The binder covered a patch of purine nucleoside phosphorylase formed by a helix near the N terminus, the end of a second helix and several loops, including the C-terminal tail. The structures described here were all computed, and each verdict on binding rested on an assessment of those models rather than on measurement.

Target sequence: MEDGFTYEDYQNTAEWLLSHTTHRPQVAVICGSGLGGLTDKLTETQVFDYSDIPNFPRSTVPGHAGRLVFGFLNGRACVMMQGRFHLYEGYPLWKVTFPVRVFRLLGVDTLVVTNAAGGLNPKFEVGDIMLIRDHINLPGFCGQNPLRGPNEERFGVRFPAMSDAYDRTMRQKALSAWKQMGEQRELQEGTYVMIAGPNFETVAEARLLQKLGADAVGMSTVPEVVVARHCGLRVFGFSLITNKVILDYENLEKANHEEVLEAGKQAAQKLEQFVSILMASVPLPGNVS

Starting minibinder, 91 residues: ERRALLVNVNFANGGRAFLRLEYDAGTGEPTGPEPFVSFNYYATPEQIAAFQALVRELERARSEAARDALVERFAEEHPDAKVYRFRLRLR

Predicted starting complex, target first:
Amino acid sequence: MEDGFTYEDYQNTAEWLLSHTTHRPQVAVICGSGLGGLTDKLTETQVFDYSDIPNFPRSTVPGHAGRLVFGFLNGRACVMMQGRFHLYEGYPLWKVTFPVRVFRLLGVDTLVVTNAAGGLNPKFEVGDIMLIRDHINLPGFCGQNPLRGPNEERFGVRFPAMSDAYDRTMRQKALSAWKQMGEQRELQEGTYVMIAGPNFETVAEARLLQKLGADAVGMSTVPEVVVARHCGLRVFGFSLITNKVILDYENLEKANHEEVLEAGKQAAQKLEQFVSILMASVPLPGNVS
Amino acid sequence: ERRALLVNVNFANGGRAFLRLEYDAGTGEPTGPEPFVSFNYYATPEQIAAFQALVRELERARSEAARDALVERFAEEHPDAKVYRFRLRLR
Repeated sequence: MEDGFTYEDYQNTAEWLLSHTTHRPQVAVICGSGLGGLTDKLTETQVFDYSDIPNFPRSTVPGHAGRLVFGFLNGRACVMMQGRFHLYEGYPLWKVTFPVRVFRLLGVDTLVVTNAAGGLNPKFEVGDIMLIRDHINLPGFCGQNPLRGPNEERFGVRFPAMSDAYDRTMRQKALSAWKQMGEQRELQEGTYVMIAGPNFETVAEARLLQKLGADAVGMSTVPEVVVARHCGLRVFGFSLITNKVILDYENLEKANHEEVLEAGKQAAQKLEQFVSILMASVPLPGNVS
Repeated sequence: ERRALLVNVNFANGGRAFLRLEYDAGTGEPTGPEPFVSFNYYATPEQIAAFQALVRELERARSEAARDALVERFAEEHPDAKVYRFRLRLR
């Protein structure tokens, strides 16, 4: 029906949340597939089903809880999306990104994005964690951009810059914190490319994505980051490498969902711990950088 | 009835400031947790100090009219910035 939500729609949702919880989060976290266990690290939790929150889309992906969880992570006030929305679910991008603008109105100043992604970079192994340095918005290149349409000046400018979308300081702190953890494998760093899905890429498409400079491929995250940067949130995030992308016509191996899930469980726990550690590195409210 | 005053400031250099101040609609007194204040990477020390001074004045004010006047004065003092305010009703 409409071209998106009105500013009042975001206000109404924020009013509802601020009236139903005493939590006042600074950090929002979007939990990717297999990463919903991060909410188990929160203390003093309060949980809302998406279906109870005005204007929130419903989760349609099996295994996505569809819950918004408030709490403290390593002493930092957080709100976490246990389950996100995807373009391939048939949602317009203004629905996919609706929670991000609500978070801005709650007073959130930092968005942490996590996702599951296929490894395009041959140096990556299943279970690696990639710090997202940059992204390639292929759906946006073809007109699927959450900022398409009239600009709401109260959230941000008509032509927002994206060259600094992934916070340099938080990336430096993440690299340092990872080294201090003493992990055998290095924290990877690279570019996340979004495809719309729901189907996975062909061999030819995978090779193209490599030529474009992508290190990991997935079906989420990018619209959320675009909207977050438009409304001035600090952004950093991670891809959990759940499979190696098939790059050779002679390779008869195919992604094995159960093997990916098992390798992913151990790596997911590591990423969840890492995100918890990094909460100490997020600037305090009212501080510069 | 409780309300929240939200103030967003977009400075010309790309600096941004944000305030959420919760208060009782009847008395005007601040309620709940301390005001949430945040700045982005580009905010200068001068912009931060100016906005923090506004926040302290908003905390001391006790009517919506007084708070509106303070925000309008800040906007006049910073003509290179876009200043937005709105209110949320909390129940």

The starting design laid a four-stranded sheet across this patch. Its fourth strand followed the target helix from Y7 to S19, while its second and third strands covered target R104 to D109. Each round changed the incumbent, meaning the best design so far.

In round 1, F86N/R87H greatly weakened the predicted association with the target relative to the starting design. On strand 4, binder F86 had rested against target Y7, Q11 and L105, whereas binder R87 had only grazed the helix. Losing the ring's packing was a plausible cause, but the variant could not be placed reliably, and both changes were dropped.

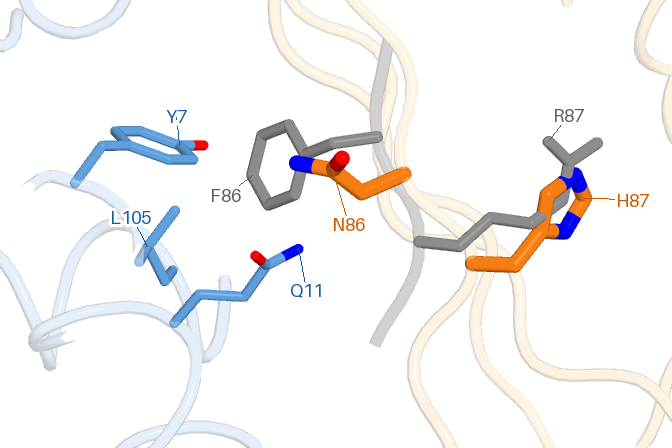
F86N/R87H beside target Y7, Q11 and L105, with old side chains in gray, new ones in orange and target residues in blue. These views use one predicted model apiece and draw its polar contacts as dashes; the text counts only contacts that most of the models share.

Round 2 tried K82R/R89Q, and modelled binding moved sharply downward. Binder K82 had formed a salt bridge with target E153, and the backbone of binder R89 had hydrogen-bonded to target E15. In principle the replacements could have kept both interactions, and no trustworthy pose emerged to explain the loss. The starting design stayed.

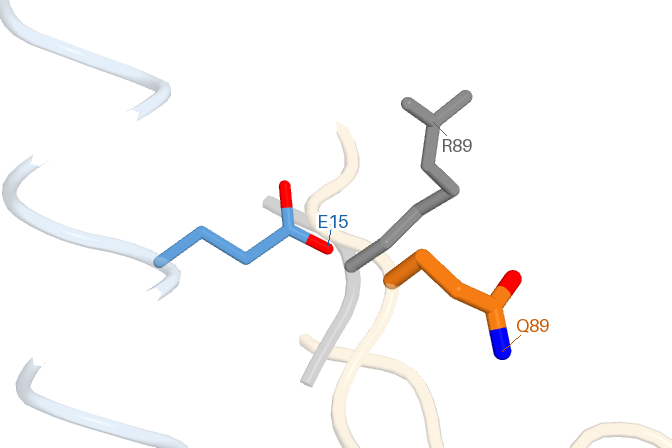
Binder R89Q with target E15.

In the F86Y variant of round 3, predicted recognition of the target was poorer. The tyrosine still met target Y7, but exchanged Q11 and L105 for R154. Its added hydroxyl may have been ill suited to the space beside the nonpolar L105. A new hydrogen bond from binder N8 to the target R154 backbone did not compensate, and the change was discarded.

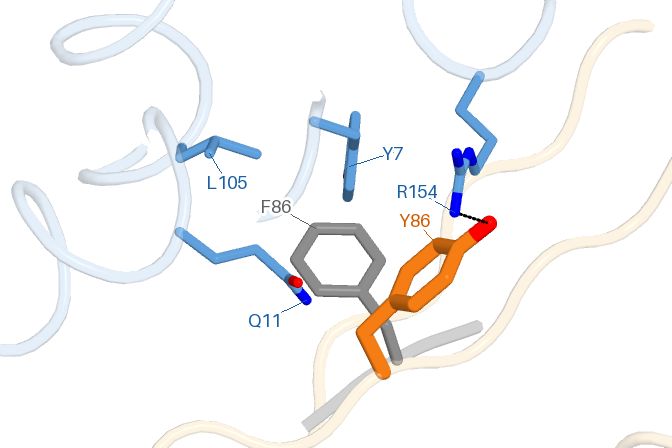
Binder F86Y among target Y7, Q11, L105 and R154.

In silico, F36Y/L90W raised affinity for the target in round 4. On strand 3, binder F36 had lain against target Q26, G107, D109 and P285; the tyrosine kept G107, leaned on R24 and hydrogen-bonded to the R24 backbone. At binder position 90, the broader tryptophan extended the contact with target L18 to S19. Either change could have supplied the gain, and the pair became the incumbent.

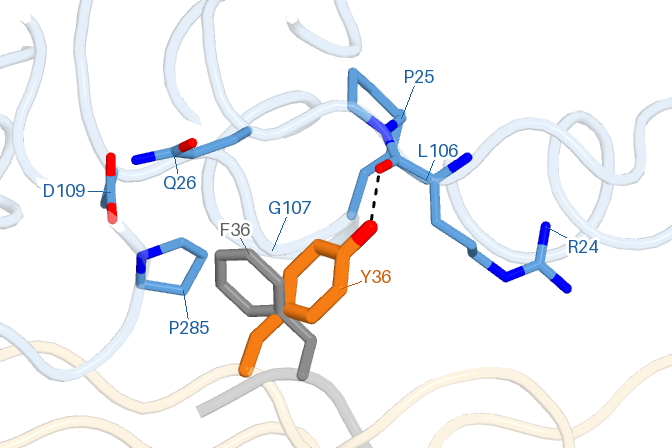
Binder F36Y with target R24, Q26, G107, D109 and P285.

Round 5 brought N8I/Y36E, which made for a worse binder in the prediction and was not kept. Isoleucine could not reproduce the hydrogen bond from binder N8 to the target R154 backbone. Binder E36 gave up target R24 and gained a salt bridge with R104, but sat close to the acidic D109. The lost hydrogen bonds, the charge repulsion or both may have outweighed that bridge.

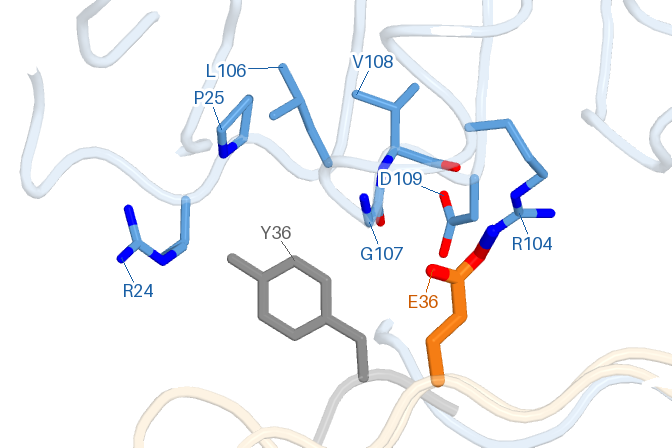
Binder Y36E with target R24, R104, G107 and D109.

For the F86T variant of round 6, predicted binding improved. In the incumbent, binder F86 had contacted target Y7, L105 and R154; the threonine nestled against Y7 and Q11 and hydrogen-bonded to Y7. A short, branched side chain apparently put its hydroxyl where this partly polar helix face could use it, as the longer tyrosine had not. F86T joined the incumbent.

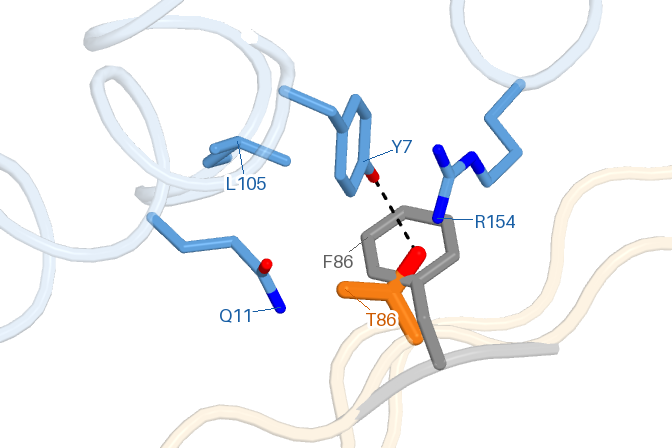
Binder F86T among target Y7, Q11, L105 and R154.

Relative to that incumbent, R20V/T86Q in round 7 severely weakened the computed association. On strand 2, binder R20 had pressed on target L106 and hydrogen-bonded to its backbone, whereas valine scarcely reached the surface. Binder Q86 touched target Y7 and R154 but lost the Y7 hydrogen bond and the Q11 contact. Either loss could have mattered, and neither change was retained.

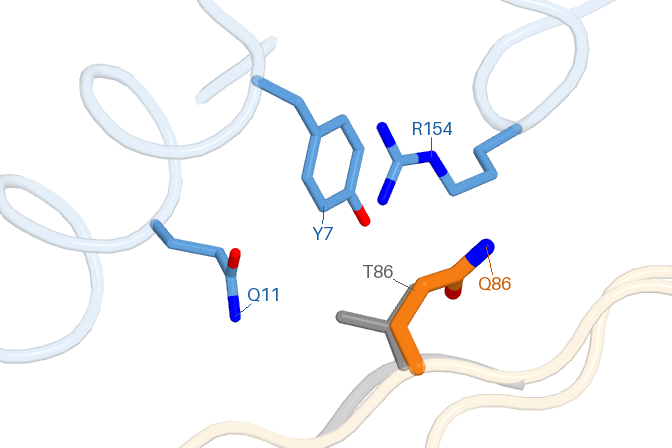
Binder T86Q with target Y7, Q11 and R154.

After E22K/L88F in round 8, modelled binding fell steeply, and the incumbent stood. Binder E22 had formed a salt bridge with target R24, which a lysine would be expected to repel. Binder L88 had fitted against target Q11, E15 and L18, where a rigid ring might have sat less easily. Both ideas remained conjecture, as the variant had no dependable pose.

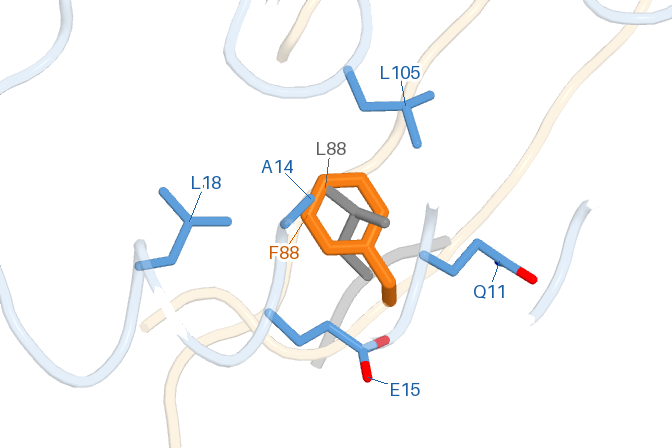
Binder L88F, overlaid on the earlier design's pose, with target Q11, A14, E15, L18 and L105.

In round 9, the R20A/V37I variant was predicted to recognize the target far more poorly and was set aside. Binder I37 preserved the valine's packing and backbone hydrogen bond with target G286. Binder A20, however, made no lasting contact, and binder Y36 moved from target R24 and P25 to D109. This pointed toward the missing arginine, without isolating it.

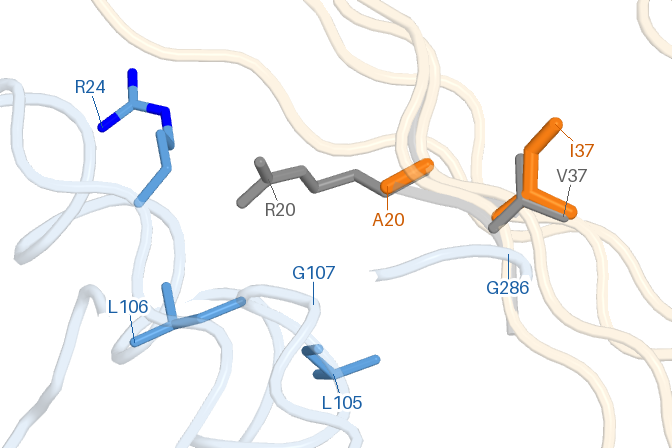
Binder R20A/V37I with target R24, L105, L106, G107 and G286.

Round 10 introduced F18S/Y36T, which raised the computed affinity. Binder F18 had covered target R104 and G107, while the serine only brushed R104. Binder T36 replaced the tyrosine's broad contact with a hydrogen bond to the target G107 backbone. The pose shifted, and binder N10 and R16 gained hydrogen bonds to target E153. Smaller side chains may have let the sheet settle differently, and both changes entered the incumbent.

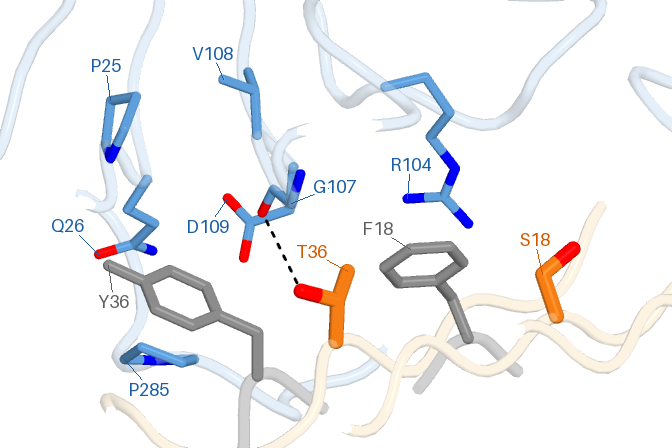
Binder F18S/Y36T with target P25, Q26, R104, G107 and D109.

In round 11, R16S/Y42N made for an essentially unchanged binder in the model. Binder R16 had hydrogen-bonded to the target backbone at E153, R154 and F155 and lain along F155 to V157; serine merely skimmed V157. Binder N42 likewise kept little of the tyrosine's contact with target A161. New contacts, including a hydrogen bond from binder S18 to target R104, may have offset these losses. The incumbent was kept.

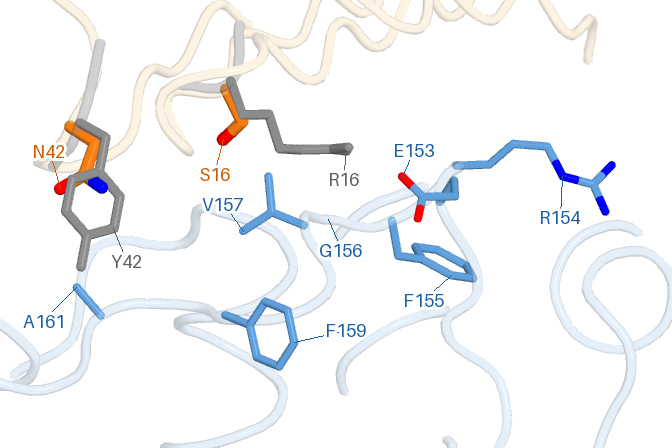
Binder R16S/Y42N with target E153 to V157, F159 and A161.

For R16Q/W90L in round 12, predicted binding deteriorated badly, and the pair was rejected. Binder Q16 retained a hydrogen bond to the target F155 backbone, while binder L90 kept target L18 but no longer reached S19 or R24. Since a more drastic shortening of binder R16 had just been tolerated, losing the tryptophan seemed the likelier cause.

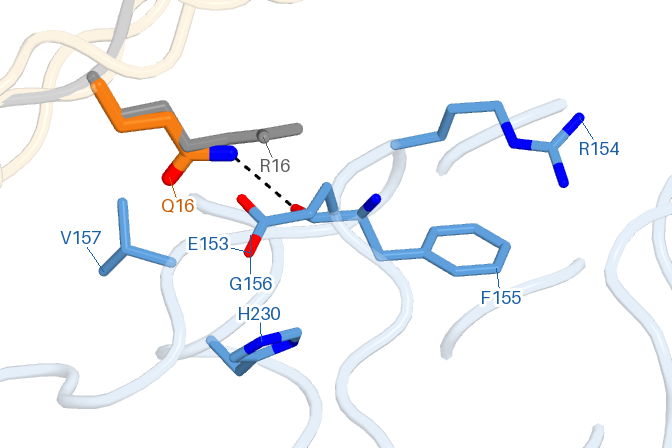
Binder R16Q with target E153 to V157 and H230.

Round 13 tested R20A/Y42F, which left the modelled association much weaker than the incumbent's and was not adopted. Binder F42 still rested on target A161, but alanine abolished the hydrogen bond from binder R20 to the target L105 backbone, along with its packing against L106 and G107. As in round 9, the partner change kept its contact, which again implicated the arginine.

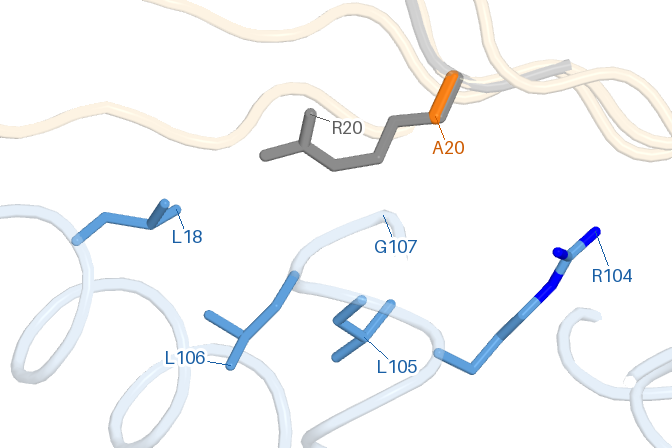
Binder R20A with target L18 and R104 to G107.

With K82H in round 14, computed binding moved far downward. Binder K82 had been only marginally in touch with target E153, and histidine made no stable contact, so the local difference hardly explained the drop. The effect may have been indirect, since binder N10 and R16 also lost their hydrogen bonds to target E153. The lysine stayed.

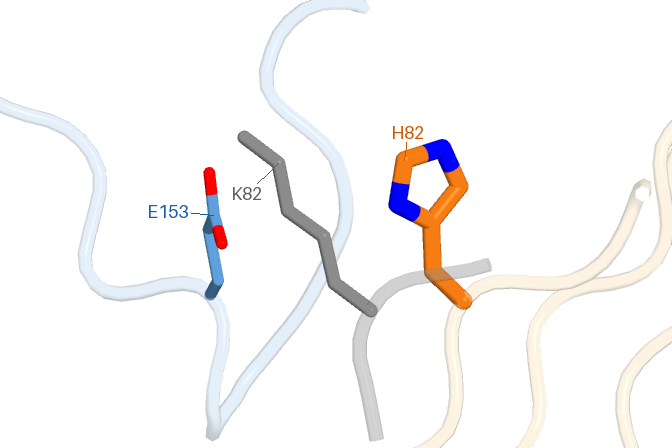
Binder K82H with target E153.

In the Y42L/L88F variant of round 15, predicted recognition was much poorer, and the incumbent held. Binder L42 lost touch with target A161. Binder F88 kept target Q11, E15 and L105 and added A14, but binder R20 and E34 lost their packing against target G107 and P285, respectively. Because weakening the position 42 contact had been tolerated in round 11, the bulkier ring was the stronger suspect.

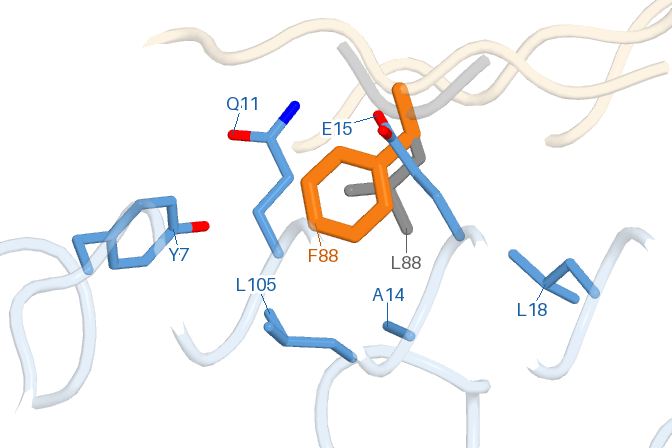
Binder L88F with target Y7, Q11, A14, E15, L18 and L105.

The best design overall was the one from round 10. It carried F18S/F36T/F86T/L90W relative to the start and was predicted to bind far better.

Final sequence: ERRALLVNVNFANGGRASLRLEYDAGTGEPTGPEPTVSFNYYATPEQIAAFQALVRELERARSEAARDALVERFAEEHPDAKVYRTRLRWR

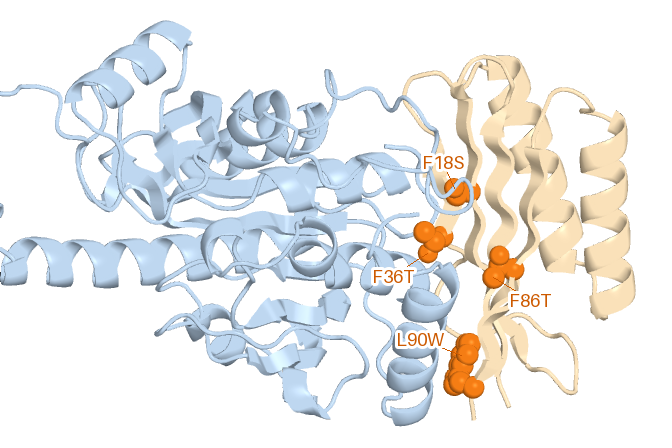
The whole final complex, with the target in pale blue, the binder in pale orange and side chains that differ from the start as orange spheres.

Along the target's N-terminal helix, the predictions favored a small threonine at binder position 86 beside target Y7, leucine at 88 against target Q11, E15 and L105, and a broad tryptophan at 90 over target L18, S19 and R24. Of these, only the threonine's benefit was shown by a single change. Near target R104 to G107, they favored the small polar binder pair S18 and T36, with binder R20 reaching the target backbone and the acidic binder E22 facing target R24. Beside target E153, they favored keeping binder K82 and the nearby hydrogen bonds from binder N8 and N10, while binder R16 and Y42 could be exchanged together for serine and asparagine.

On the binder, the predictions disfavored tyrosine at 86 and histidine at 82, each tested alone. On the weaker evidence of paired changes, they also argued against shortening R20, reversing the charge of E22, placing an acid at 36 near target D109, or using an amide side chain at 86 or phenylalanine at 88.